# Nanobody mutations against a CRAL-TRIO domain

The target was a CRAL-TRIO domain-containing protein from Euteleostomi.

Target sequence: MEGLCGDDNSGRKVITFSCCRMPPSHQLNHTRLLEYLKYTLDQYVENDYTVVYFHYGLKSLNKPSLKWLQTAYKEFDRKYKKNLKALYVVHPTNFIKILWNIFKPLISHKFGKKITYLNYLSDLREHLKYDQLNIPQEVIRYHSGFS

Starting nanobody (the binder), numbered sequentially: QVQLVESGGGLVQAGGSLRLSCAVSGRSADRLVVGWFRQAPGKEREFVAGINLFIDLTYVADSAKGRFTISRDNAKNSVYLQMDSLKPEDTALYYCAAARPSLFIGPPPPGQYDYWGQGTQVTVSS

Predicted structure:
């Protein structure tokens, strides 16, 4: 879970989420985490917004349960889903692509079209104000190994 | 407004223990991110440990890992830093600080802490 990191090229607020910054799941109260997300996100999702998801660093130790993800999807108001205009999945693996296909029947076709997979950090420059992002150093170091 | 009052500092021999207390009061005090910082003479202030009171997530700096434990008393909105196996290098003025919750759930950067206590001195003798 990350923070508000500037604007995209259309002036929409950008919210980042970084798996490598997630603590181990046993250290989290997942019910309170959902309340926290609602509390902190609610003001930013009243208007159109963009999410950048840095997949690097997701491990079995820190990944949320499928049940929690389904609960979170159901518990968030329609505005979270409607006002999301773009979701950029950075450094995707086959696992996240497969997981997304599992969720596909539970989401609208229009929502699925908002998802874009990006293999290179530089691809973000085409969509948002890259220099305003707070990209974790772990992600930057991982990317530099892509040469 | 948020107020932070530290207590529990003092003089202790190396290998000893102290428990610092930070009493947190004010509107929404139970939803703050509370951090302990320390500053030794001639050194920069450094993060020691913290707790996000909203989600009960704790953080401990590498220098304190295994020796210091952070906890809370839900009834009093107090945050405790239990310091065990103290070393002379732990001698410093210890500050309690608070930040408002943000989308970032990790330890807030030092600049995000808007509220600071006056500090409590910890001195560890050889």

Nothing was measured at the bench: all structures and outcomes here are computed predictions.

## CDR2 and the CDR3 tip

Step 1. Following N52Y/I55D in CDR2 and I105L in CDR3, the complex showed greatly impaired predicted binding against the starting design, which remained the baseline. Binder I55 had rested on target R32 and Y36, I105 on M1, M22, P23 and Y36, and N52 had only grazed Y36. The variant could not be placed reliably. Putting charge into the nonpolar contact at 55 may have been costly, but no mutation was tested alone.

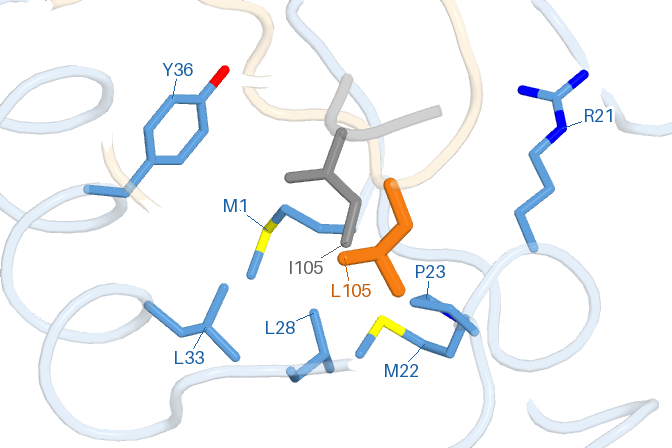
I105L, overlaid on the earlier pose near target M22, P23 and Y36, with the old side chain gray, the new one orange and target residues blue. Throughout, dashed lines are the polar contacts of just the one model drawn; the discussion ignores those that don't recur across predictions.

Step 2. In the CDR3 variant P101G/S102Y, the binder's modelled hold was weaker, and the baseline stayed. Binder P101 had lain against target Y36 and Y39, while S102 made a backbone hydrogen bond to Y36. G101 took over that bond, and Y102 merely brushed Y36, T40, Q43 and Y44. New contacts from binder L103 and I105 apparently did not make up for losing proline's packing and rigidity.

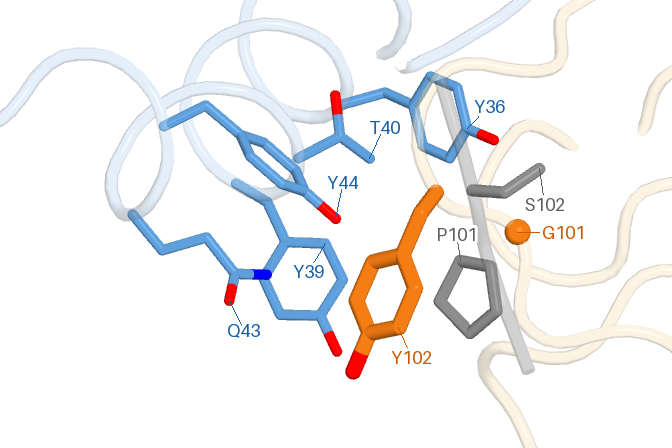
P101G/S102Y with target Y36, Y39, T40, Q43 and Y44.

Step 3. Under F104D/I105L in CDR3, interaction was predicted to be favoured, and this became the baseline. Binder F104 had packed against target E2 and R21. D104 kept the R21 contact and added a salt bridge, which plausibly outweighed its proximity to the like-charged E2. L105 left target M1 and reached L28 and L33, keeping M22, P23 and Y36. Either mutation could have supplied the gain.

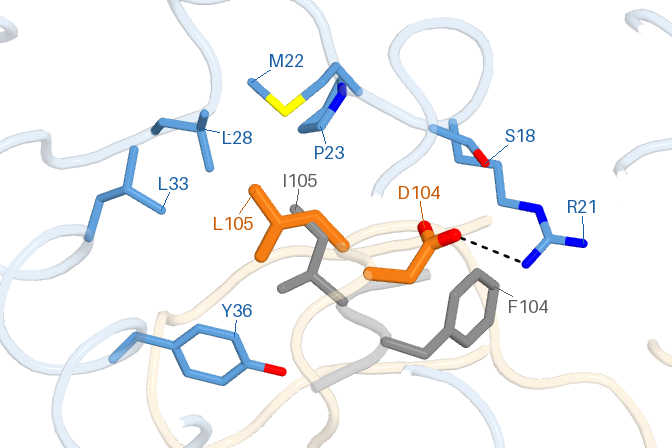
F104D/I105L with target R21, M22, P23, L33 and Y36.

Step 4. Following F54I in CDR2 and L105F in CDR3, predicted binding was severely impaired, and both were discarded. I54 kept the backbone hydrogen bond to target R32 but lost the ring's packing on R32 and E35. F105 reached target F17 and R21 while leaving L28, and binder N52 lost a hydrogen bond to Y36. The smaller residue at 54, the larger one at 105, or both may have spoiled the fit.

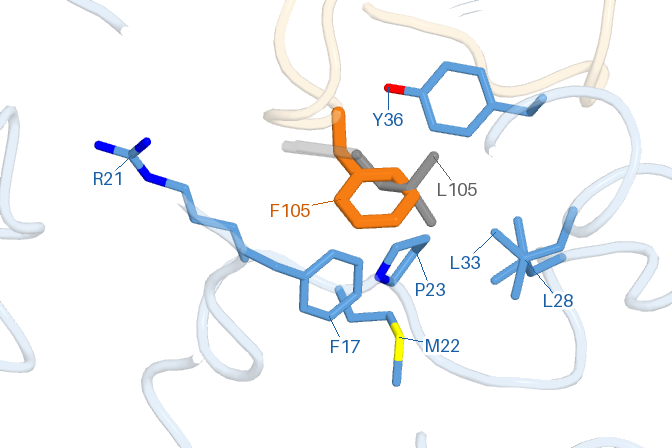
L105F among target F17, R21, M22, P23, L33 and Y36.

## The CDR3 flanks and target Y36

Step 5. In the CDR3 variant Q112G, the computed hold on the target was essentially unchanged, so the baseline was kept. Binder Q112 had leaned on target E2, whereas glycine made no lasting contact. That contact seemed to contribute little.

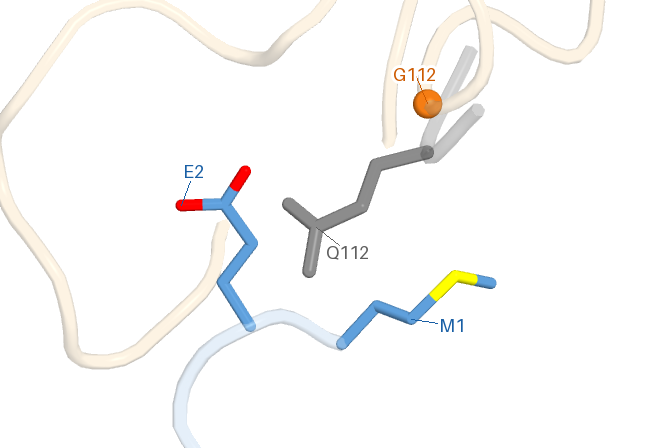
Q112G beside target M1 and E2.

Step 6. Under P101F in CDR3, the modelled interaction was disfavoured, and proline was retained. Phenylalanine met the same target tyrosines, Y36 and Y39, but binder N52 lost its hydrogen bond to Y36 and F54 came off Y39. Proline's compact, rigid ring may have suited the loop better than a bulky aromatic.

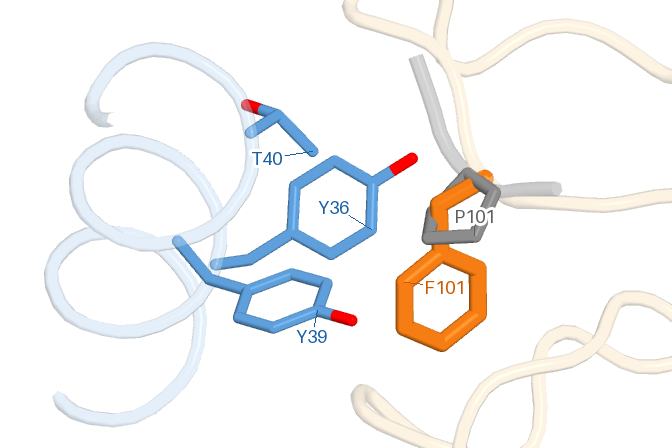
P101F with target Y36, Y39 and T40.

Step 7. Following N52R in CDR2, the complex showed improved predicted binding, and the mutation entered the baseline. Like asparagine, arginine hydrogen-bonded to target Y36, but it also packed against that residue, probably thanks to its greater length. Binder S28 in CDR1 gained a hydrogen bond to target Y39, although F54, L103 and L105 shed some packing.

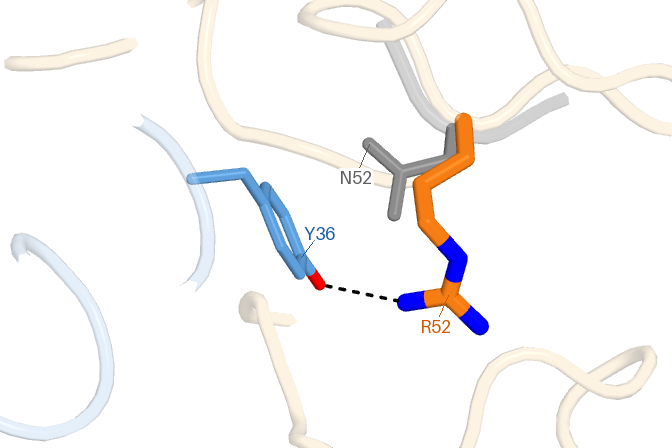
N52R beside target Y36.

## CDR1 and the CDR3 tip

Step 8. In the variant carrying R31K in CDR1 and L105I/G106N in CDR3, the predicted hold was much weaker, and the baseline stood. K31 lay on target Y39 as arginine had, but I105 lost M22 and Y36. Binder G106 had shared a backbone-to-backbone hydrogen bond with target R21, which N106 scarcely reached. The D104 salt bridge and the S28 hydrogen bond also vanished, suggesting that the loop had slipped.

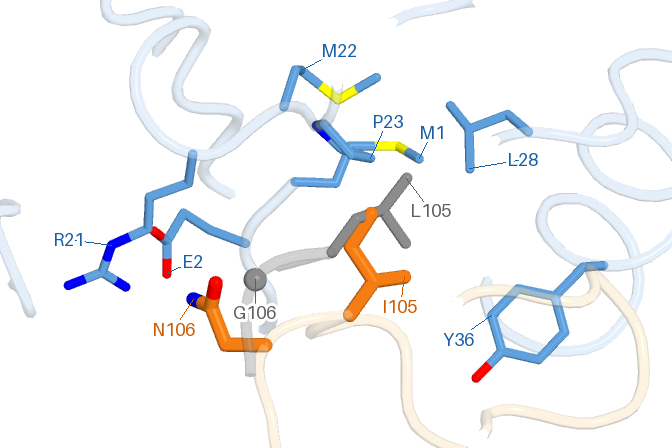
L105I/G106N with target M1, R21, M22, P23 and Y36.

Step 9. Under R31K in CDR1 with L103N/G111S in CDR3, the computed interaction was favoured, and the baseline took on all three. Binder L103 had packed on target T40 and L41. N103 touched F17 and L41 and hydrogen-bonded to the backbone of T16, in a target strand. K31 stayed on Y39, position 111 remained without a persistent contact, and binder Q112 gained a hydrogen bond to E2. An amide satisfying the strand's backbone was a plausible source of the gain, though it was not isolated.

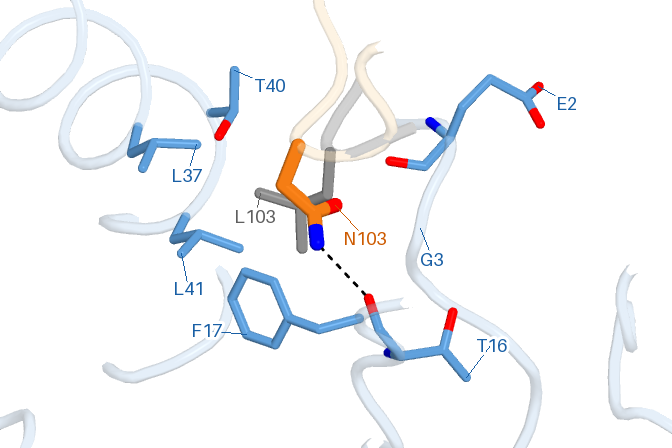
L103N with target T16, F17, T40 and L41.

## The target helix from R32 to L41

Step 10. Following F54I alone in CDR2, predicted binding was greatly impaired, and phenylalanine stayed. Binder F54 had spread across target R32, E35 and Y36, with a backbone hydrogen bond to R32. Isoleucine gave no dependable binding arrangement, suggesting that a branched aliphatic chain could not replace the flat ring on this helix.

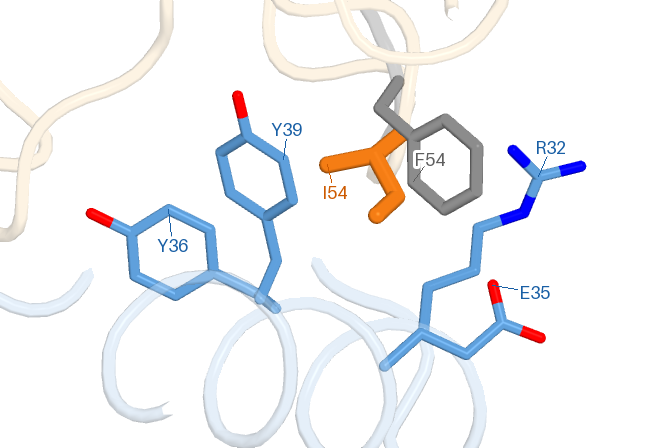
F54I with target R32, E35, Y36 and Y39.

Step 11. In the CDR1 variant S28A, the modelled hold was about the same, and serine was kept. Without the hydroxyl, the hydrogen bond to target Y39 dwindled to a light touch, and binder Q112 lost its bond to E2. Both bonds appeared dispensable.

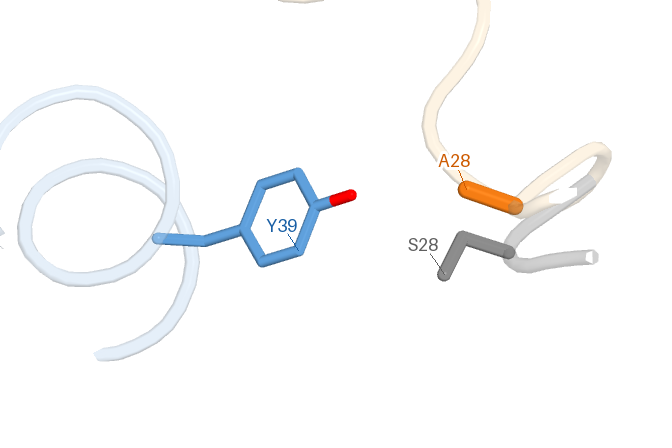
S28A beside target Y39.

Step 12. Under S102H/N103S/G106Y in CDR3, the predicted interaction was strongly disfavoured, leaving the baseline in place. The original residues had made the hydrogen bonds to target Y36, T16 and R21, respectively. No trustworthy complex emerged. Rings at 102 and 106 may have crowded the loop, and serine may have been too short to reach T16.

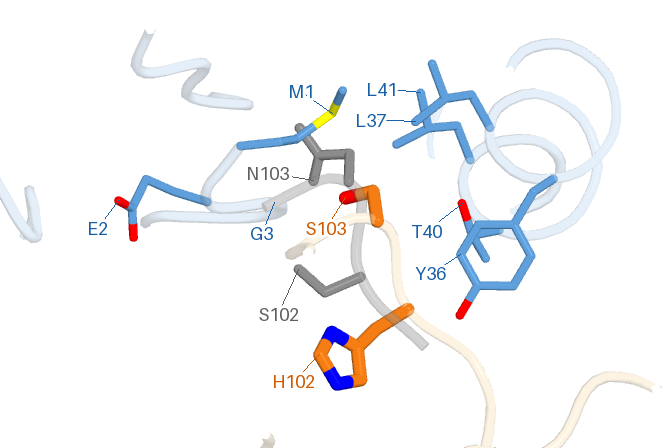
S102H/N103S with target E2, Y36, T40 and L41.

Step 13. Following F54L in CDR2 and G106S in CDR3, modelled binding was severely impaired, and neither was kept. The pair removed the ring lying on the target helix and added a side chain where the binder's backbone met target R21. The variant's position was uncertain, so their effects could not be separated.

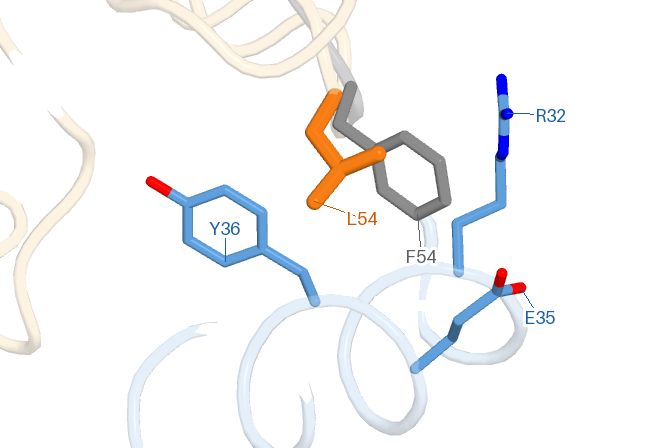
F54L overlaid on the earlier pose, with target R32, E35 and Y36.

## Both loops around target Y36

Step 14. In the variant with R52N in CDR2 and N103L/L105I in CDR3, all returns to starting residues, the predicted hold was far weaker, and the baseline stood. N52 only skimmed target Y36, and L103 packed on I15 and L41 without the T16 bond. I105 kept leucine's contacts and added target L28, yet binder G106 lost its bond to R21. The missing hydrogen bonds offered a likelier explanation than packing at 105.

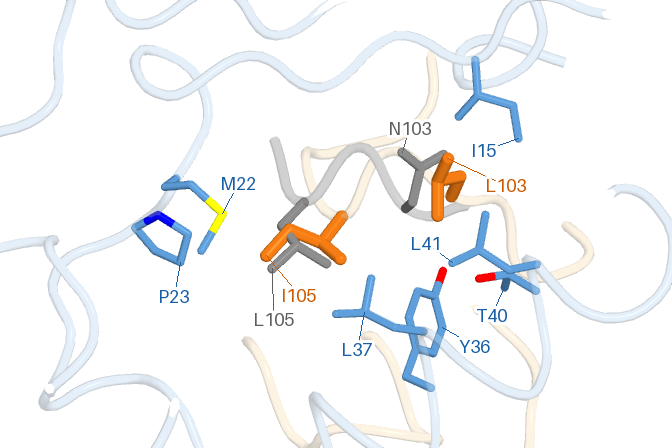
N103L/L105I with target I15, M22, P23, Y36 and L41.

Step 15. Under F54L alone in CDR2, the computed interaction was strongly disfavoured, and F54 was retained. No reliable arrangement replaced the ring's contacts with target R32, E35 and Y36. This mutation could therefore have accounted for step 13 by itself. As with isoleucine, hydrophobicity without the ring seemed insufficient.

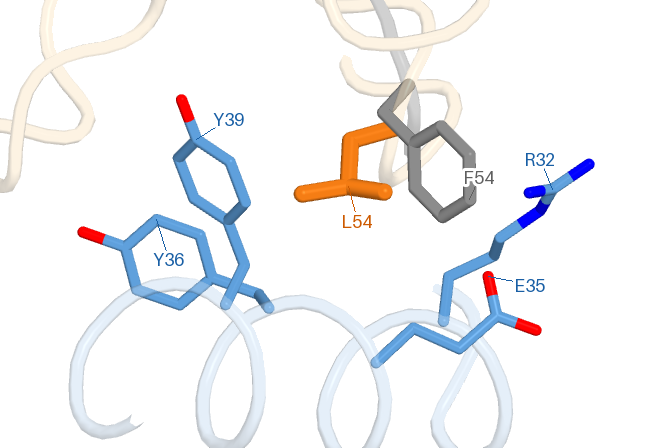
F54L with target R32, E35, Y36 and Y39.

Step 16. Following S28R in CDR1 and I55F/L57F in CDR2, predicted binding was greatly impaired, and the baseline was unchanged. Binder I55 had fitted against target R32, L33 and Y36, L57 against P23 and L28, and S28 had bonded to Y39. Each replacement was larger, so crowding was possible, but the model was too uncertain to show it.

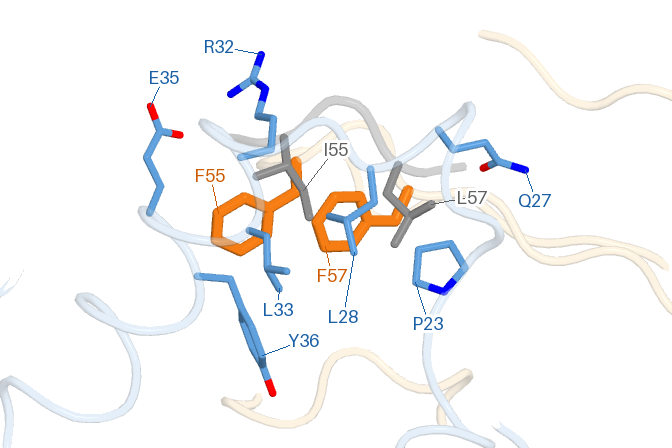
I55F/L57F with target P23, L28, R32, L33 and Y36.

Step 17. In the CDR3 variant S102Y/L105I/G106R, the modelled hold was much weaker, and the mutations were dropped. Binder S102 had contacted target E2 and Y36, L105 the patch around M22, and G106 the backbone of R21. The variant had no credible placement. Bulk at 102 or 106 may have distorted the loop, and R106 risked repelling target R21.

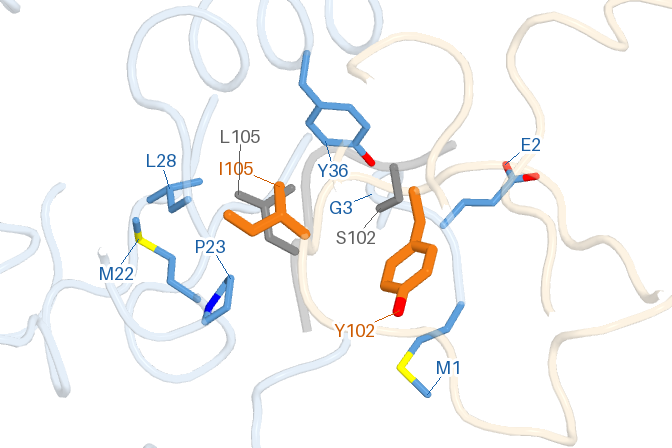
S102Y/L105I with target E2, M22, P23 and Y36.

Step 18. Under P101L/N103G in CDR3, the predicted interaction was strongly disfavoured, and the baseline remained. The pair removed the proline against target Y36 and Y39 and the amide near T16. The complex could not be modelled with confidence, perhaps because both mutations loosened the loop.

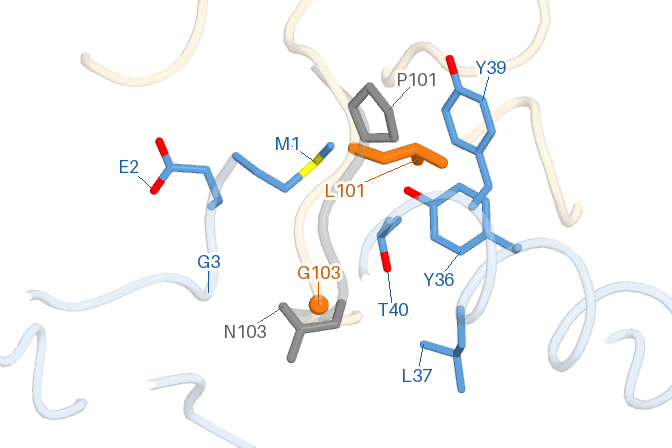
P101L/N103G overlaid on the earlier pose, with target Y36, Y39 and T40.

## The interface as a whole

The best design came from step 9 and carried R31K/N52R/L103N/F104D/I105L/G111S. It had a confidently modelled interface and was predicted to bind far better than the start.

Final sequence: QVQLVESGGGLVQAGGSLRLSCAVSGRSADKLVVGWFRQAPGKEREFVAGIRLFIDLTYVADSAKGRFTISRDNAKNSVYLQMDSLKPEDTALYYCAAARPSNDLGPPPPSQYDYWGQGTQVTVSS

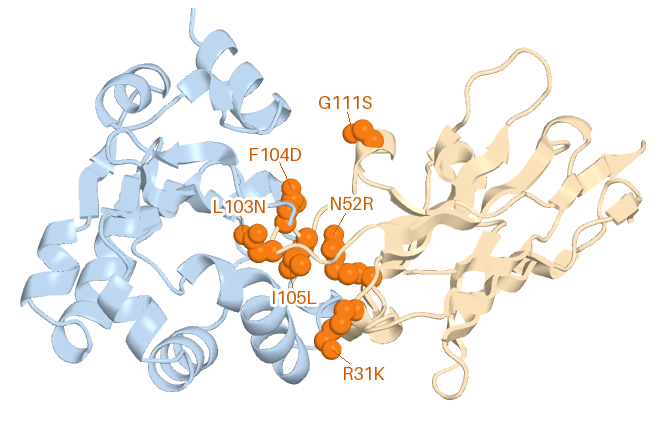
The final complex, with the target pale blue, the binder pale orange and side chains differing from the start as orange spheres.

The predictions favoured a binder that surrounded target Y36. Single mutations gave the clearest guidance: arginine at binder 52 to bond with and pack on Y36, phenylalanine at 54 to cover the helix, and proline at 101 against Y36 and Y39.

Combined mutations gave more tentative support to asparagine at binder 103 for the target T16 backbone, aspartate at 104 for R21, and leucine at 105 for M22, P23, L33 and Y36. They also favoured keeping aliphatic residues at 55 and 57, serine at 102 and glycine at 106. The side-chain contacts of binder S28 and Q112 mattered little.

The predictions argued against isoleucine or leucine at binder 54 and phenylalanine at 101. Less certainly, they disfavoured negative charge at 55, rings at 55, 57, 102 or 105, and any side chain at 106.